# A helical minibinder against a Vairimorpha translation initiation factor 5a-like protein

Target, the Vairimorpha protein or possibly one domain of it: MAKFVQFNHEEVPRKLLKSGQYIKIDENGSSKYSKIDKIDSVKTGKHGSAKTIVESKDIPNNATRFVTLTTDDTAVVVKMVKVTTKLIDFVDGSIITIKDENNNFIEFYVDTEMSEQDKEKIQDTLDAYPDCEEFDFVFRALPGYYKVDSIKPARNL

Starting binder: SLEEGLSPEERERLREYERLRDSLEYRHERQYQNYIKRRKSRRNLRKVEKAGDDSPDARRQIRHYKNEIYMYSNMIGGYAREIERLRALIAAL

Modelled complex:
Amino acid sequence: MAKFVQFNHEEVPRKLLKSGQYIKIDENGSSKYSKIDKIDSVKTGKHGSAKTIVESKDIPNNATRFVTLTTDDTAVVVKMVKVTTKLIDFVDGSIITIKDENNNFIEFYVDTEMSEQDKEKIQDTLDAYPDCEEFDFVFRALPGYYKVDSIKPARNL
Amino acid sequence: SLEEGLSPEERERLREYERLRDSLEYRHERQYQNYIKRRKSRRNLRKVEKAGDDSPDARRQIRHYKNEIYMYSNMIGGYAREIERLRALIAAL
């Protein structure tokens, strides 16, 4: 897990949930994350009592999930963290080396956390620019999940 | 001059800071260059391996690049330890 990224989890009342938010699902002693696609409010009977039905997609497998929330229920929402950094190396298709703003080199493991398509995008970019020393690297993170937004040769060459 | 208002003890501390800072910057640059060299060696290794050539010359090239990658990795680790030590010395001033 990349320790240089801090994730903020927040309990959000069911009535304040919005499409596009990421919710944490605790399942069998482990945590999964799911992106809300659709939220429906359904009233039961004439008394105004309501249910919130959350339709979401699990990350990374895109499995559809339905979560029913009632009364004072909350969901744990996490914001995806966008990281803008410099990539120095990509080792054995699984270890990323970045350089932070203080010239520290940080290595972190990406195995199941990153798709093979994104890993290939990184490797192909490094192979296409063999004389480039560092790359502008933007990715988004959740606990256990990395999505590459862009990788490009840095302009300071 | 900034040194004009400093005690002898303060001047010595400033000189030590500047010496440590310069050494730290040198070690950072050396470490950076070894990351770059290792990446180039890895790229060359991948090219030779992808070619699928089983000749003695190809096997020698593979061994050569693997040795370079090992050497650069050791140097990166050595510089990391020196950088950590230098940062601790600077923080203690």

The site combined target strands bearing I88, D89, V91, T97, N103 to F105 and E107 with a helix bearing L126 and D127 and a loop from P130 to E134. It offered hydrophobic surface amid acidic side chains, and the binder approached it mainly through helix 1. All structures and rankings here are computational predictions, and none was measured experimentally.

## The middle of helix 1

The first mutant combined H28N, R39V and R46E. Binder H28 had hydrogen-bonded to the backbone of target N103, R39 to the backbone of I88, C132 and E133, and R46 had formed a salt bridge with D127. The mutant ranked lower than the starting design and could not be placed reliably on the target. Valine offers no side-chain hydrogen bonds, and glutamate might repel D127.

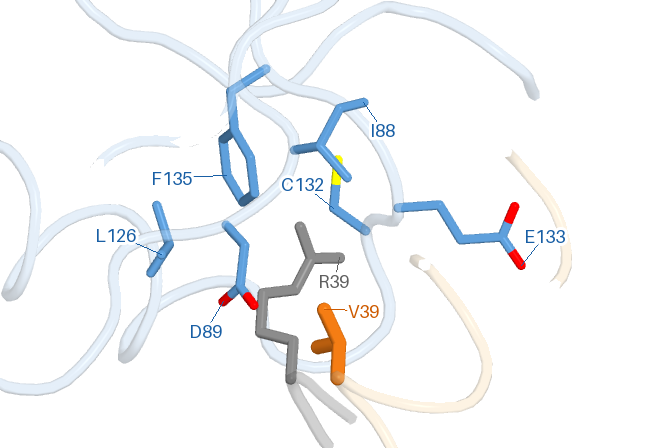
R39V near target I88, C132 and E133, with the old side chain gray, the new one orange and target residues blue. Throughout, dashed lines are the polar contacts of just the one model drawn; some don't hold up in repeat predictions, and the text doesn't count them.

Y35R and R39D came next, again from the starting design. Besides the arginine, this replaced a tyrosine that lay against target I88, T97 and F105 and hydrogen-bonded to E107. The ranking fell steeply, and the pose was uncertain. Aspartate probably suited the neighborhood of D89 and E133 poorly, although Y35R may also have contributed.

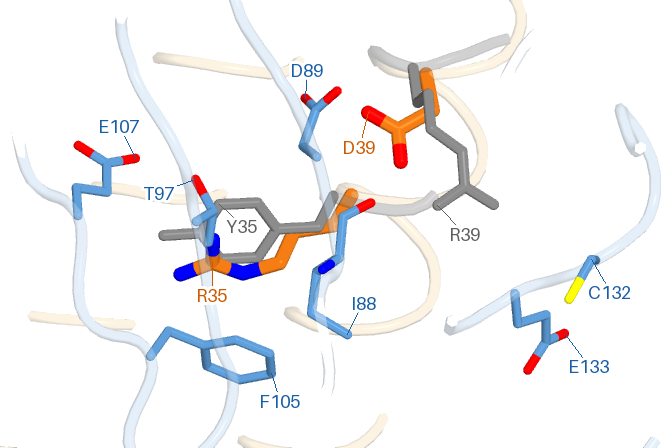
R39D and Y35R, superposed on the earlier pose, near target I88, D89, F105 and E133.

R39T was paired with R43K, at a position that had touched target P130 and hydrogen-bonded to the D127 backbone. This mutant ranked far lower, with no dependable placement. Lysine kept the charge at 43, but threonine was presumably too short to replace R39.

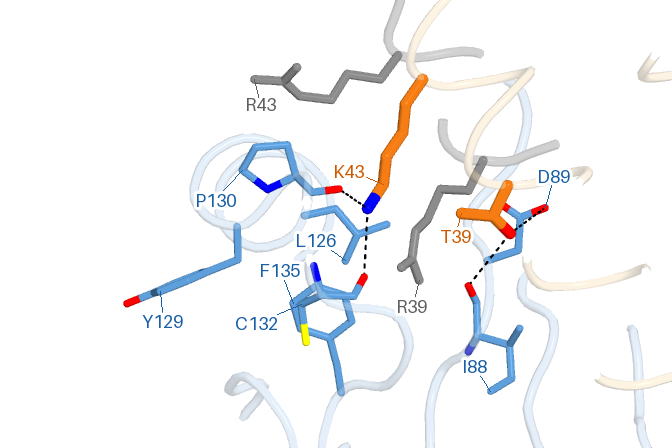
R39T and R43K near target I88, D89, P130 and C132.

Y35V, R38Y and R87K altered the tyrosine over the target's strands, an arginine that paired with D89 and E107, and a helix 2 arginine that hydrogen-bonded to N104. The result ranked much lower and its orientation was unresolved. Reduced hydrophobic cover and lost charge pairing were both plausible causes.

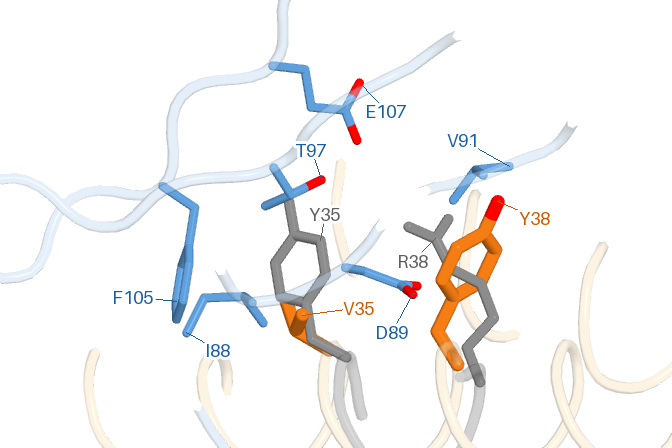
Y35V and R38Y near target I88, D89, F105 and E107.

The next mutant carried H28R, R39Y and R42M. Along with the backbone-binding H28 and R39, it replaced R42, which formed a salt bridge with target D89 and touched V91. It ranked far below the running best, and no trustworthy complex emerged. Tyrosine is bulky but probably could not reproduce arginine's array of hydrogen bonds.

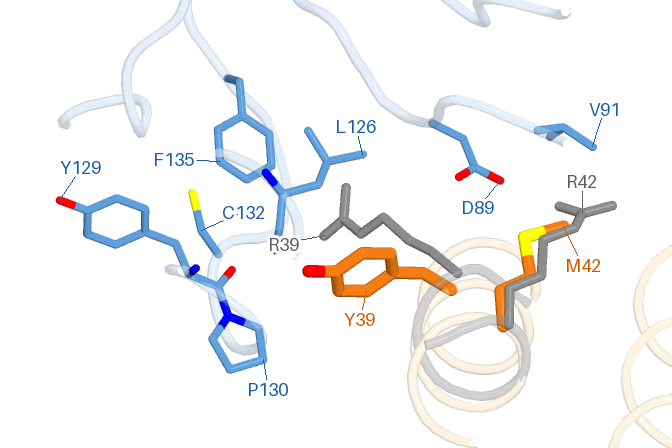
R39Y and R42M, superposed on the earlier pose, near target D89, V91 and C132.

H28Y, R39Q and R46M changed the residues that met target N103, the backbone around C132, and D127, respectively. The ranking was much lower and the pose doubtful. Glutamine can donate hydrogen bonds, but it may have lacked the necessary reach and charge.

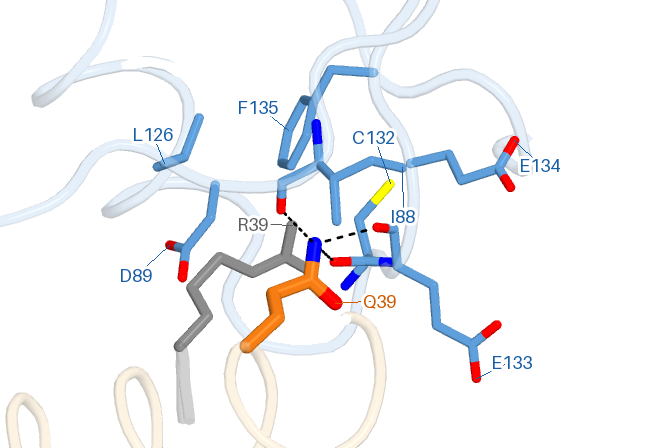
R39Q near target I88, D89, C132 and E133.

## The flanks of the helix 1 contact

Q31L, Q33Y and K40Q affected one residue resting on target F105 and two that only grazed E133 and P130, respectively. The mutant ranked about level with the starting design, which remained the running best. L31 still met F105, Y33 made no lasting contact, and Q40 hydrogen-bonded to D131 and the P130 backbone. Elsewhere, binder Y32 traded a hydrogen bond to E133 for one to K99, and R38 lost its E107 salt bridge. Such gains and losses may have cancelled.

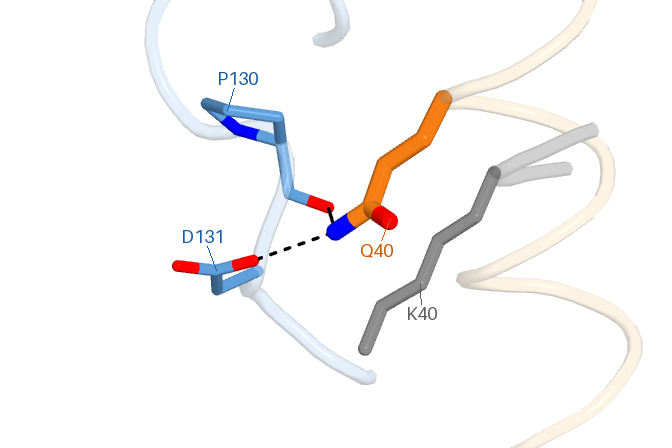
K40Q beside target P130 and D131.

H28Q and R43F replaced the histidine bonded to the target's N103 backbone and the arginine beside D127 and P130. This mutant ranked higher and became the running best. Q28 hydrogen-bonded to the backbone of both N102 and N103, while F43 gave up a hydrogen bond and rested against D127 and P130. A flexible amide plausibly suits exposed backbone, as an aromatic ring suits proline, but neither mutation was tested alone.

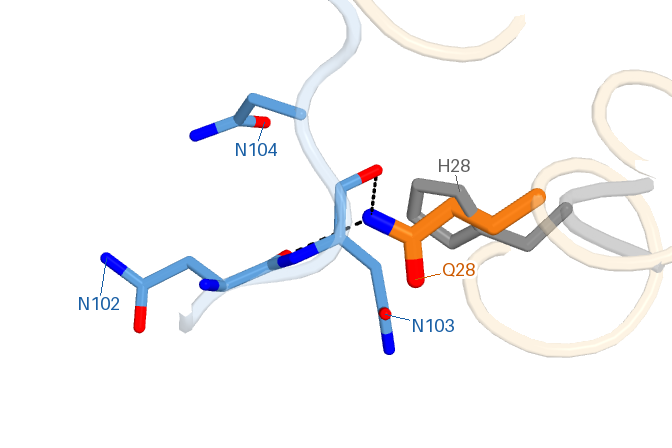
H28Q beside target N102, N103 and N104.

Q28L and F43K then exchanged the new amide at N102 and N103 and the new ring at D127 and P130. The ranking dropped sharply. L28 merely touched N103, and K43 hydrogen-bonded to the D127 backbone without covering P130. Polar bonding at 28, nonpolar contact at 43, or both apparently mattered.

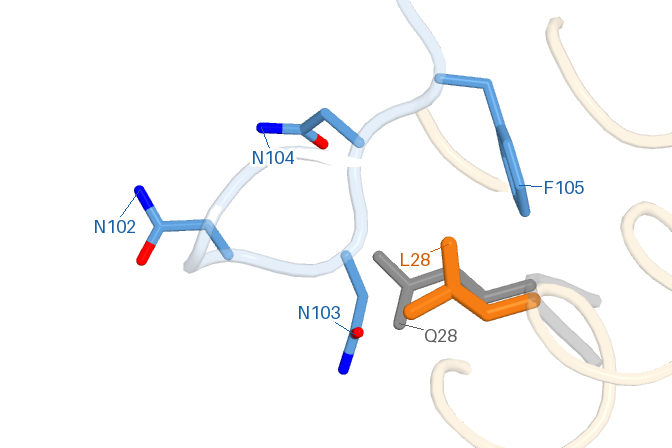
Q28L near target N102 to F105.

## Helix 1 across the strands and acidic residues

Q28D, R39M and R42T removed side chains that bonded to the target backbone at N102 and N103, to the backbone at I88, C132 and E133, and to D89, respectively. The mutant ranked far lower, without a credible docked arrangement. Neither aspartate nor methionine can donate side-chain hydrogen bonds to backbone carbonyls, which may explain the decline.

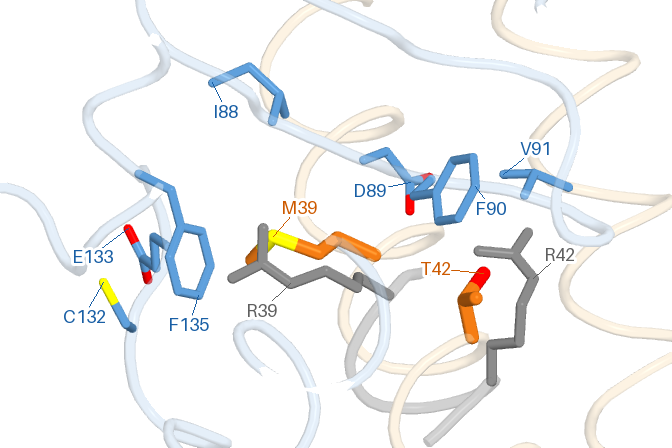
R39M and R42T near target I88, D89, V91 and C132.

Y35V returned with R46Q, replacing the ring over target I88, T97 and F105 and the salt bridge to D127. Their combination ranked much lower. V35 touched I88, D89 and F105 but lost T97 and the E107 hydrogen bond. Q46 only brushed D127, and binder Y32 no longer lay against E133. The shorter side chains seemed to engage both regions less fully.

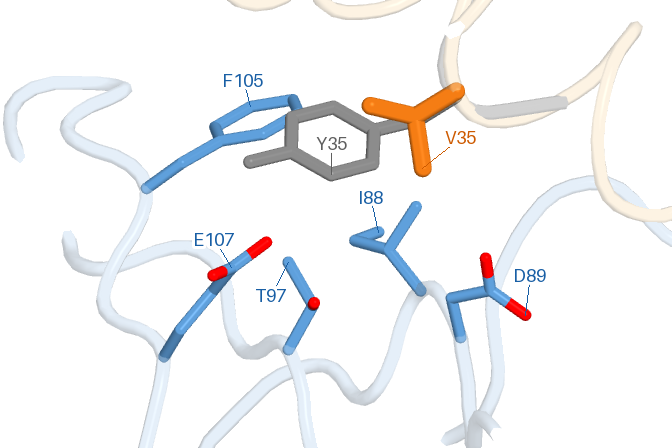
Y35V near target I88, T97, F105 and E107.

R38K and F43V changed a salt-bridge partner of target D89 and the ring against D127 and P130. This mutant ranked lower. Neither new residue maintained contact with the target, suggesting that charge or hydrophobicity alone was insufficient without the appropriate reach and shape.

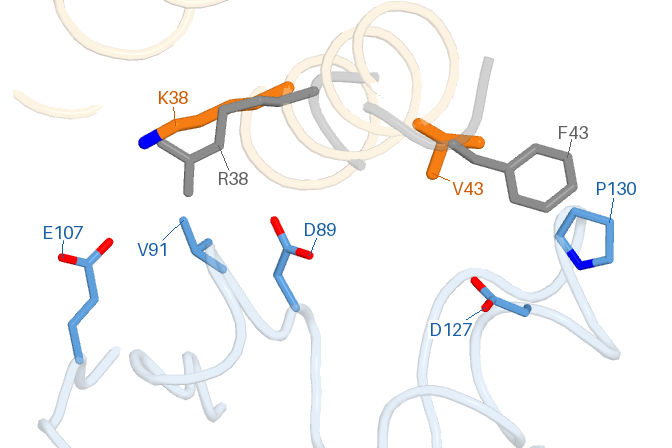
R38K and F43V near target D89, D127 and P130.

Y32R and Y35R replaced neighboring tyrosines. In the running best, Y32 touched target I88, K99, F105 and E133 and hydrogen-bonded to E133 and E134, while Y35 covered the strands and bonded to E107. The mutant ranked far lower. R32 nevertheless formed salt bridges with E133 and E134, although it lost I88 and K99, and R35 paired with E107 while keeping the hydrophobic contacts. Placing charges over I88 and F105 may have cost more than the salt bridges returned.

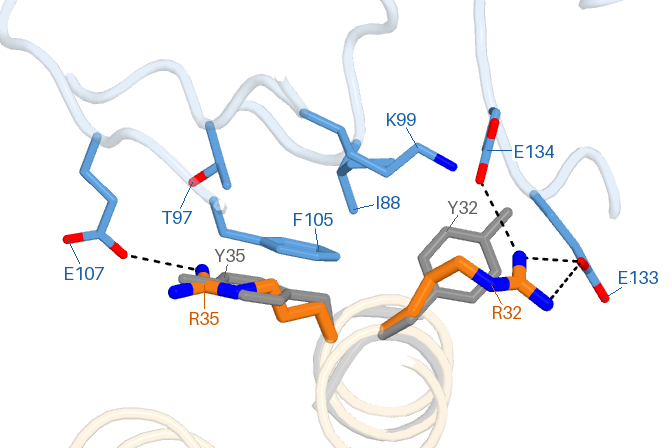
Y32R and Y35R near target I88, F105, E107, E133 and E134.

## Position 32 and helix 2

Y32L, R85P and R87N changed the tyrosine spanning target I88 to E134, an arginine with no persistent target contact, and R87, now hydrogen-bonded to N104 and the N102 backbone. The mutant ranked higher and became the running best. L32 touched only I88 and F105, P85 remained out of contact, and N87 kept just the N104 bond. Leucine may have fitted the hydrophobic patch well, but the contacts alone do not explain the gain or assign it to one mutation.

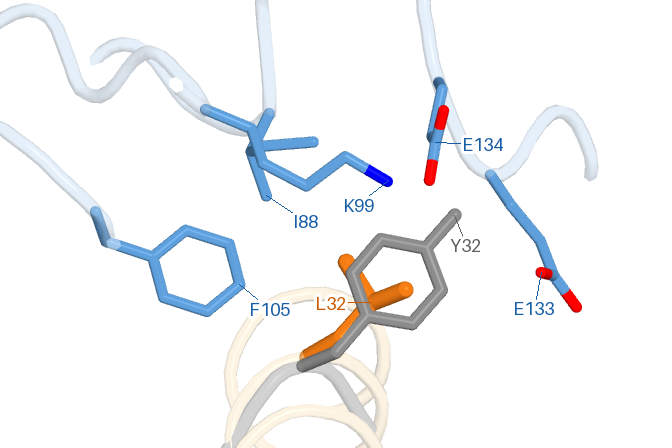
Y32L near target I88, F105, E133 and E134.

R59A and L89Q altered binder helix 2 residues that had no regular contact with the target. The ranking was essentially unchanged, and the running best was retained. Neither replacement engaged the target, which probably accounts for the lack of effect.

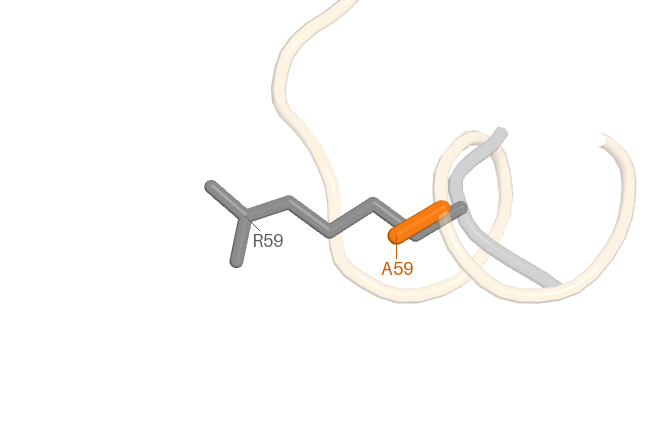
R59A, with no target residue close enough to be drawn.

## The interface as a whole

The best design carried H28Q, Y32L, R43F, R85P and R87N. It ranked far higher than the starting design, and its interface was predicted with confidence.

Final binder: SLEEGLSPEERERLREYERLRDSLEYRQERQLQNYIKRRKSRFNLRKVEKAGDDSPDARRQIRHYKNEIYMYSNMIGGYAREIEPLNALIAAL

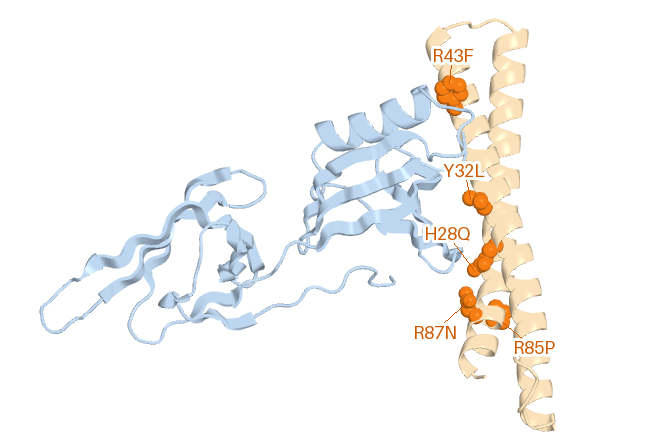
The final complex, with the target pale blue, the binder pale orange and the side chains that differ from the start as orange spheres.

The predictions favored a helix with hydrophobic residues over the target's I88 and F105, namely leucine at binder position 32 and tyrosine at 35, whose hydroxyl also reached E107. They favored arginine at 39 to bond with the backbone of I88, C132 and E133, and arginines at 38 and 46 to pair with D89 and D127. Every mutant lacking R39 or Y35 ranked lower, although each carried other mutations too. At the margins, the preferred combination placed glutamine at 28 against N102 to N104, phenylalanine at 43 against D127 and P130, and asparagine at 87 against N104, with R42 resting on V91.

The same predictions argued against shortening the central side chains, adding acidic residues opposite the target's carboxylates, or putting arginines over the hydrophobic patch, even where they formed new salt bridges.